Side-chain swaps in an antibody Fv against a helix-turn-helix regulator

A histidine in a loop between helices stands out at this site, with several heavy-chain residues gathered around it. It belongs to the target, a helix-turn-helix transcriptional regulator from Mediterraneibacter faecis. All structures here are modeled, so every effect on binding is a prediction.

Target: MHPITCNEPFFNTLKKKHITQYQLINQYHVSAGQLSRMRSNTHISTHTIDMLCNILDCQIDEILCFYKSN

Starting Fv: VH: QVQLVQSGAEVKKPGSSVKVSCKASGGSFRDNAYSWVRQAPGQGLEWMGGIVPIVNYANYAQKFQGRVTITADESTSTAYMELSSLRSEDTAVYYCARNVYTLKGKYFDVWGKGTTVTVSS VL: QSVLTQPPSVSAAPGQKVTISCSGSSSNIGDLGVSWYQQLPGTAPKLLIYDNNKRPSGIPDRFSGSKSGTSATLGITGLQTGDEADYYCGTEDSSDDDYFVFGGGTKLTVL

In silico complex, binder last:
Amino acid sequence: MHPITCNEPFFNTLKKKHITQYQLINQYHVSAGQLSRMRSNTHISTHTIDMLCNILDCQIDEILCFYKSN
Amino acid sequence: QVQLVQSGAEVKKPGSSVKVSCKASGGSFRDNAYSWVRQAPGQGLEWMGGIVPIVNYANYAQKFQGRVTITADESTSTAYMELSSLRSEDTAVYYCARNVYTLKGKYFDVWGKGTTVTVSS
Amino acid sequence: QSVLTQPPSVSAAPGQKVTISCSGSSSNIGDLGVSWYQQLPGTAPKLLIYDNNKRPSGIPDRFSGSKSGTSATLGITGLQTGDEADYYCGTEDSSDDDYFVFGGGTKLTVL
């Protein structure tokens, strides 16, 4: 069982939409601390998910994934 | 060049709310982000929350979650902070400040002069 | 109690050097940039240092910043009576969404 989420879709979505982390910081004011949490694949709030979905014009499954173990 | 002009002092009773304004001039309001920081008499600085107008997004320190609302009005270049259910320990000077973001983090490069809020019965 | 620990006060004579420390953790000072603010009596804070060691325009080079591990230091040389103020460190914390924390502040007295 894999009860935790993963943030890999977020980074793939950035590549697909041609948005850099530099652009997220400078244009959209996503903080260095928030990006550090996304890279470490740790818990993120629904508040942060809402913000990122609006910035990227995407759905939640383009930010994070959930999977179960066998 | 950017200046932040805050509303005047307020005297409030416990249980009421206060709404402080912060008008920005000398730059593009929506391209900047803003924070609210308070300082009780004889105490240190305390970050309350902030807003990013371009994405219409506000975030709050956990201590104030549920009592504080931060908004922005792009047509008047003004940010607002409203604090509800006031208590005597909310007596403080309330500052607005402009956020700057870098690859290393954020900091506050421009500050308003502060708005004194006094909560007394 | 502040997450970032500063000495409550420091003092030194005019012309001398003083340092002010700011101790934090791996999730804040250890991971993210530190800024320093001067608050003269009765005034709003003013940015002195950002991104650990950078000075904004108009801040003299006798103000300096550094960081080692989870600790940051503000250095002030050539002390003047006008430097008498409260000094605050601040940083983000990567354990919280878009959160910012200040140190408890240090009162500098120039004797």

Numbering is sequential along each chain. H: and L: mark the antibody's heavy and light chains, and unprefixed residues are the target's. Each design is built on and compared with the incumbent, the best so far.

The first design puts aspartate in place of L:Glu92, a CDR-L3 residue hydrogen-bonded to Ser31. The swap is predicted to be strongly deleterious. No reliable pose emerges; the charge is unchanged, so the shorter reach may be responsible.

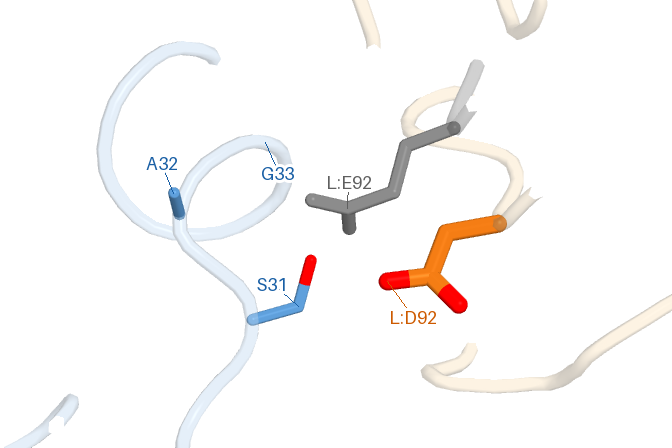
Aspartate in place of L:Glu92 near Ser31, Ala32 and Gly33, with the old side chain gray, the new one orange and the target blue. The close-ups each come from a single predicted structure, whose polar contacts are dashed; some don't hold up in repeat predictions, and the text doesn't count them.

Next come valine in place of H:Asn32, which grazes His29, and serine in place of L:Asp97, which hydrogen-bonds to Ser45 and Thr48. The pair underperforms in silico. Valine still only grazes His29, serine finds no lasting partner, and H:Leu103 leaves Ile25. The lost carboxylate bonds are the likeliest cost.

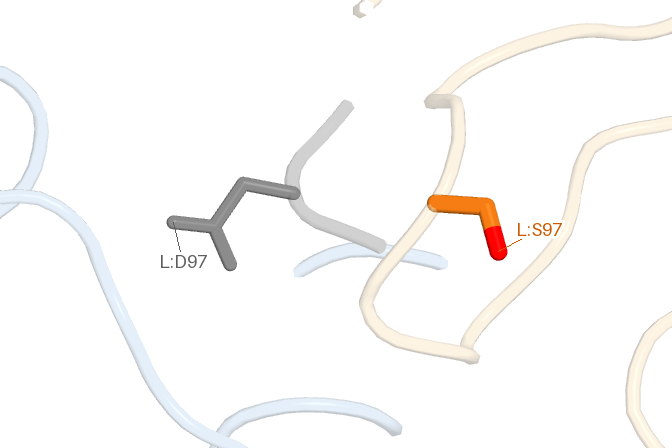
Serine in place of L:Asp97, with the old binder overlaid on the new pose and no target residue close enough to draw.

In CDR-H2, leucine goes in place of H:Ile54, which brushes Gln27. This is predicted to be beneficial and becomes the incumbent. Leucine brushes Tyr28 too, the H:Val55 backbone bonds to Asn54, and H:Tyr101 gains packing on Ile25. Moving the side-chain branch outward may let the loop settle better.

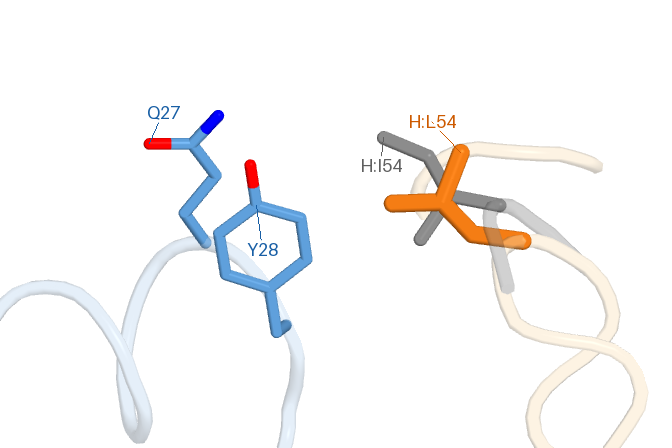
Leucine in place of H:Ile54 beside Gln27 and Tyr28.

The following design has arginine in place of L:Ser94, whose backbone bonds to Arg37, and glutamate in place of L:Asp97, the partner of Ser45 and Thr48. It outperforms in silico, and both swaps carry forward. The old bonds persist, though L:Asp98 stops packing on Gln34. Arginine lies against Gly33 and Arg37, while glutamate packs on Gln34, Arg37, Ile44 and Ser45 and bonds to the Ser45 backbone. Longer side chains seem to suit this surface, though neither is tested alone.

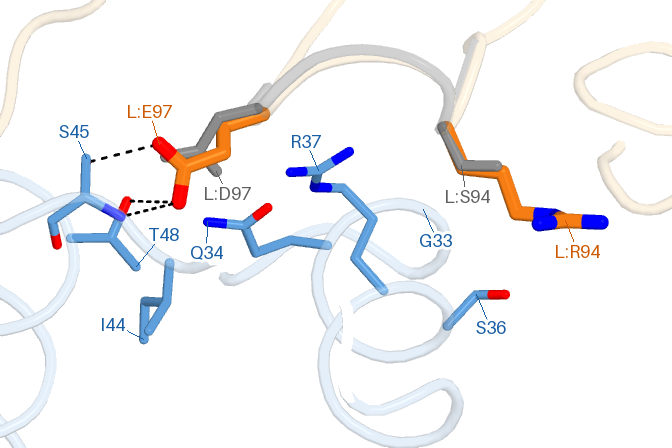
Arginine in place of L:Ser94 and glutamate in place of L:Asp97, around Gly33, Arg37, Ser45 and Thr48.

Leucine in place of H:Ala33 enlarges a CDR-H1 residue resting on His29. The design underperforms badly in silico. It has no dependable pose, suggesting little room beside the histidine for more than a methyl group.

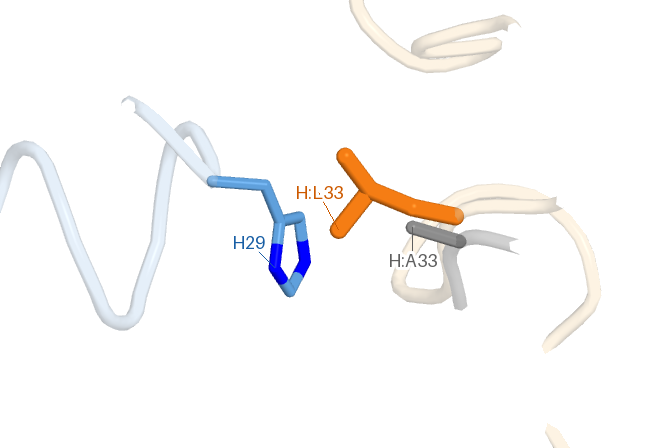
Leucine in place of H:Ala33 next to His29.

Another design sets asparagine in place of H:Asp31, backbone-bonded to His29; lysine in place of H:Tyr101, packed on Ile25, His29 and Ser31; and aspartate in place of L:Glu97, which spans Gln34 to Thr48. The combination is predicted to be deleterious. Asparagine and aspartate keep the hydrogen bonds, and lysine bonds to the His29 backbone. However, lysine misses Ile25 and aspartate trades broad packing for contact with Thr48; either loss could matter.

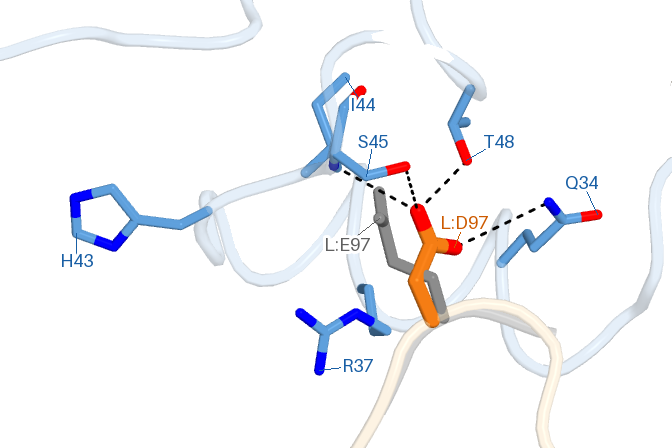
Aspartate in place of L:Glu97 near Arg37, Ile44, Ser45 and Thr48.

Phenylalanine in place of L:Leu32, which covers Ala32 and Gly33, comes with valine in place of L:Asp96, which skims Arg37. Together they underperform in silico. Their own contacts are unchanged, but L:Asp31 loses its bond to Ser36, and L:Arg94 and L:Ser95 lose contacts with Arg37. Added bulk or lost charge may unsettle these loops.

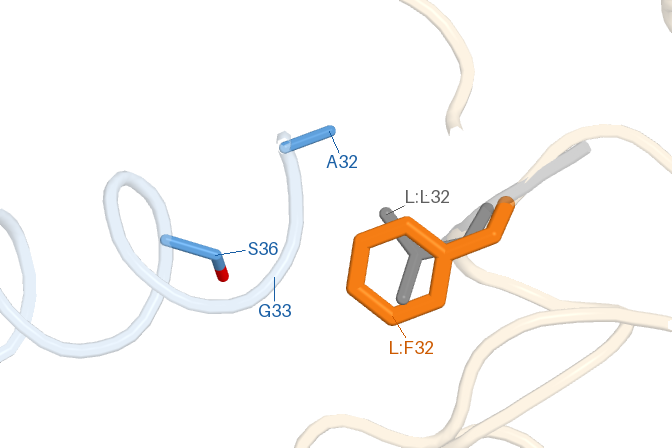
Phenylalanine in place of L:Leu32 by Ala32, Gly33 and Ser36.

Then come threonine in place of H:Asn32, at the fringe of His29; alanine in place of L:Ser95, backbone-bonded to Arg37; and serine in place of L:Asp98, lightly touching Ser31 and Gln34. The predicted effect is deleterious. Threonine and alanine preserve the old contacts and serine bonds to Gln34, but the H:Val55 bond to Asn54 and L:Arg94 packing on Arg37 disappear. Those indirect losses may outweigh the gain.

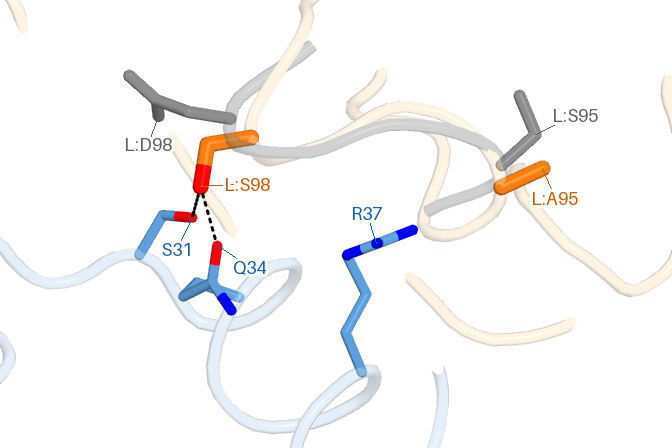
Alanine in place of L:Ser95 and serine in place of L:Asp98, near Ser31, Gln34 and Arg37.

A further design carries aspartate in place of H:Tyr57, packed on His47 and Met51; leucine in place of H:Thr102, which grazes Ile25 and Ala32; and arginine in place of L:Glu92, bonded to Ser31 and the Gly33 backbone. It is predicted to be severely deleterious. The pose is unresolved, and either the lost ring or the reversed charge could be to blame.

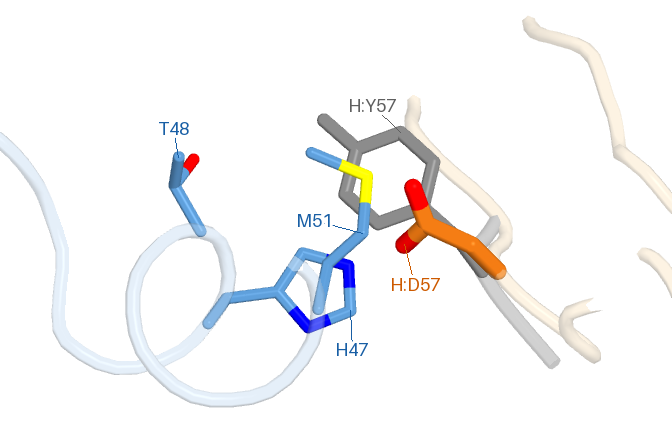
Aspartate in place of H:Tyr57, overlaid on the earlier pose by His47, Thr48 and Met51.

Phenylalanine in place of H:Tyr101, the CDR-H3 contact for Ile25, His29 and Ser31, is paired with tyrosine in place of L:Glu92, the partner of Ser31 and Gly33. This underperforms heavily in silico. Again no trustworthy pose appears. Every design replacing L:Glu92 has fared this way, so phenylalanine cannot be judged separately.

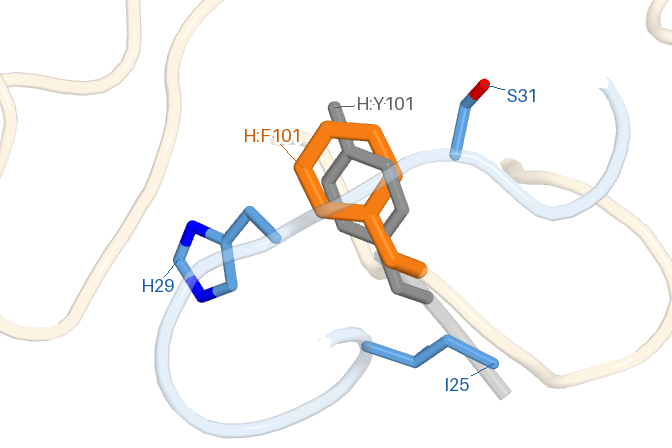
Phenylalanine in place of H:Tyr101 against Ile25, His29 and Ser31.

Arginine in place of H:Tyr101 alone alters the residue lying on Ile25, His29 and Ser31. The prediction is strongly deleterious. With no settled pose to inspect, one can only infer that a long, flexible cation substitutes poorly for the ring.

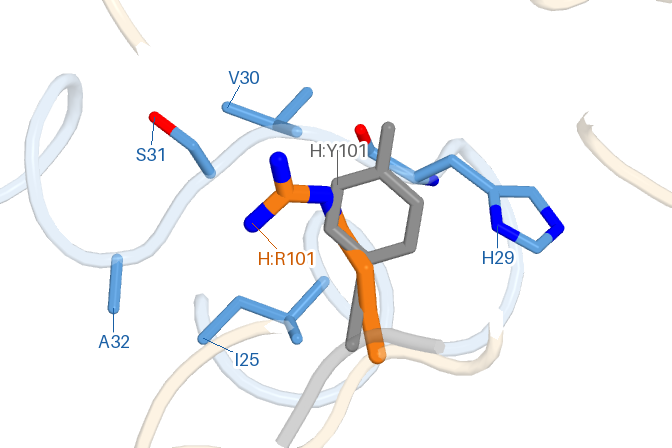
Arginine in place of H:Tyr101 beside Ile25, His29 and Ser31.

Asparagine in place of H:Tyr101, at that same patch, accompanies serine in place of H:Gly105, which brushes Ala32. The design underperforms by a wide margin in silico. Serine still brushes Ala32, asparagine packs only on Ser31, and the H:Val55 bond to Asn54 goes. Uncovering Ile25 and His29 is a plausible cause, though losing glycine's flexibility may contribute.

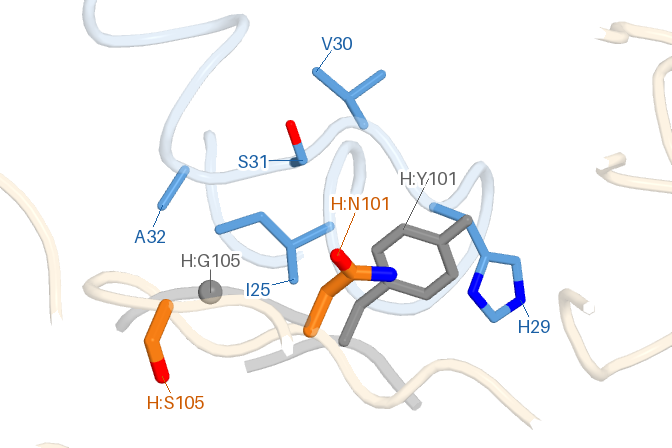
Asparagine in place of H:Tyr101 and serine in place of H:Gly105, near Ile25, His29, Ser31 and Ala32.

Next are isoleucine in place of H:Val55, which packs on Ile55 and backbone-bonds to Asn54; aspartate in place of H:Leu103, resting on Tyr22; and glutamate in place of L:Asp96, skimming Arg37. The set is predicted to be beneficial and forms the new incumbent. Isoleucine keeps valine's contacts and adds Tyr28 and Met51, both acids barely reach the target, and L:Ser95 loses its Arg37 bond. Fuller hydrophobic packing is a reasonable explanation, but no swap is isolated.

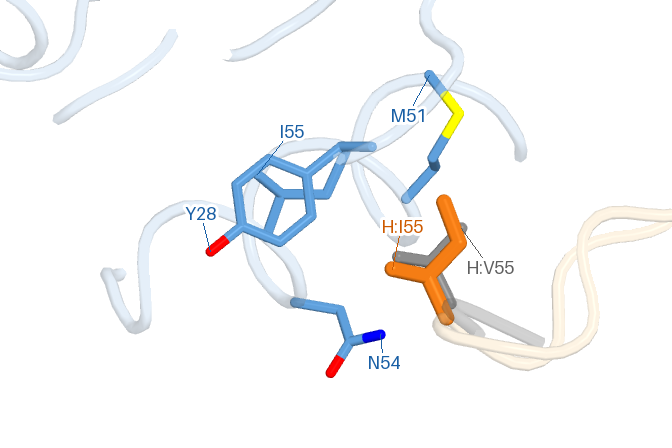
Isoleucine in place of H:Val55 among Tyr28, Met51, Asn54 and Ile55.

Asparagine in place of H:Asp31, backbone-bonded to His29, now joins glutamate in place of L:Asp31, bonded to Ser36. The result is predicted to be neutral, and the incumbent stays. Both bonds survive, presumably because one uses the main chain and the other still has a carboxylate.

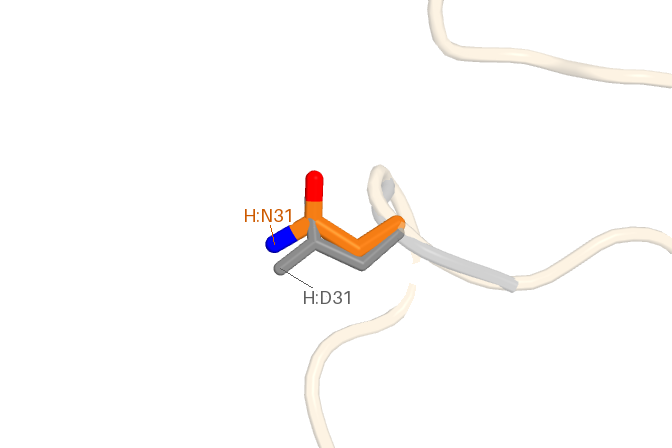
Asparagine in place of H:Asp31, with no target residue near enough to draw.

Glutamate in place of H:Asn32, marginal to His29, comes with tryptophan in place of H:Tyr57, which lies on His47 and Met51. The design ties with the incumbent in silico and is not adopted. Glutamate remains marginal, while tryptophan keeps the packing and adds hydrogen bonding to His47. The contacts do not explain why this brings no gain.

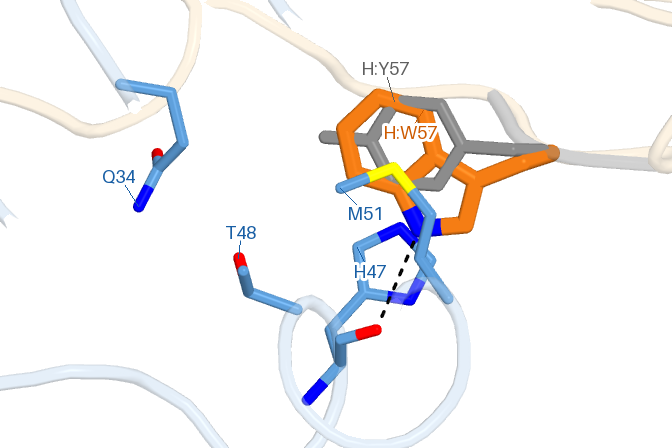
Tryptophan in place of H:Tyr57 near Gln34, His47, Thr48 and Met51.

Histidine goes in place of H:Tyr101, over Ile25, His29 and Ser31. The swap is predicted to be neutral, leaving the incumbent unchanged. Histidine packs on Ile25 and His29 and bonds to the His29 backbone. A flat ring covering both residues may be what lysine, arginine and asparagine lack.

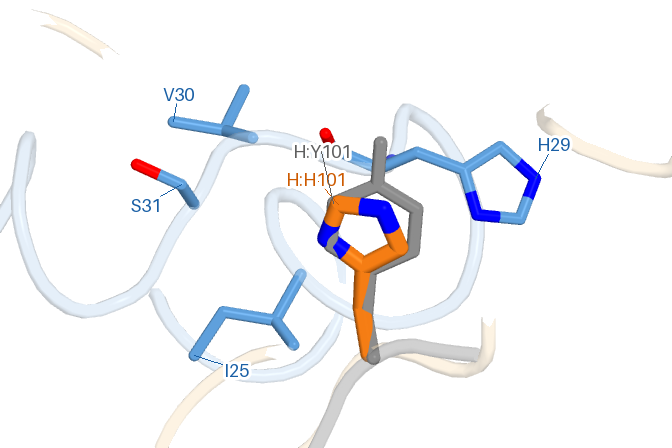
Histidine in place of H:Tyr101 by Ile25, His29, Val30 and Ser31.

The best design overall carries H:Leu54, H:Ile55, H:Asp103, L:Arg94, L:Glu96 and L:Glu97. It far outperforms the start in silico, with a confidently modeled interface.

Final Fv: VH: QVQLVQSGAEVKKPGSSVKVSCKASGGSFRDNAYSWVRQAPGQGLEWMGGIVPLINYANYAQKFQGRVTITADESTSTAYMELSSLRSEDTAVYYCARNVYTDKGKYFDVWGKGTTVTVSS VL: QSVLTQPPSVSAAPGQKVTISCSGSSSNIGDLGVSWYQQLPGTAPKLLIYDNNKRPSGIPDRFSGSKSGTSATLGITGLQTGDEADYYCGTEDRSEEDYFVFGGGTKLTVL

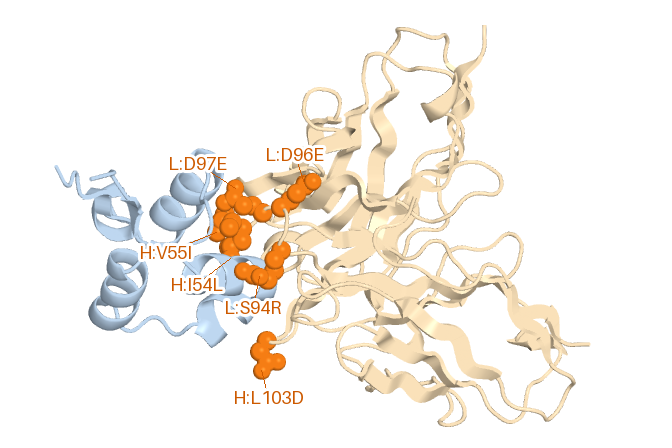
The final complex, with the target pale blue, the binder pale orange and changed side chains as orange spheres.

Around His29, the predictions favor a small residue at H:33 and tyrosine or histidine at H:101. The surface formed by Tyr28, His47, Met51 and Ile55 suits leucine at H:54, isoleucine at H:55 and a large aromatic at H:57. On the light chain, they favor glutamate at L:92 for Ser31 and Gly33, glutamate at L:97 for Ser45 and Thr48, an acid at L:31 for Ser36, and arginine at L:94 along Ser36, Arg37 and Ser40, though the last three rest on combined swaps. They argue against replacing L:Glu92, crowding H:33, shortening L:97 or giving up the ring at H:101.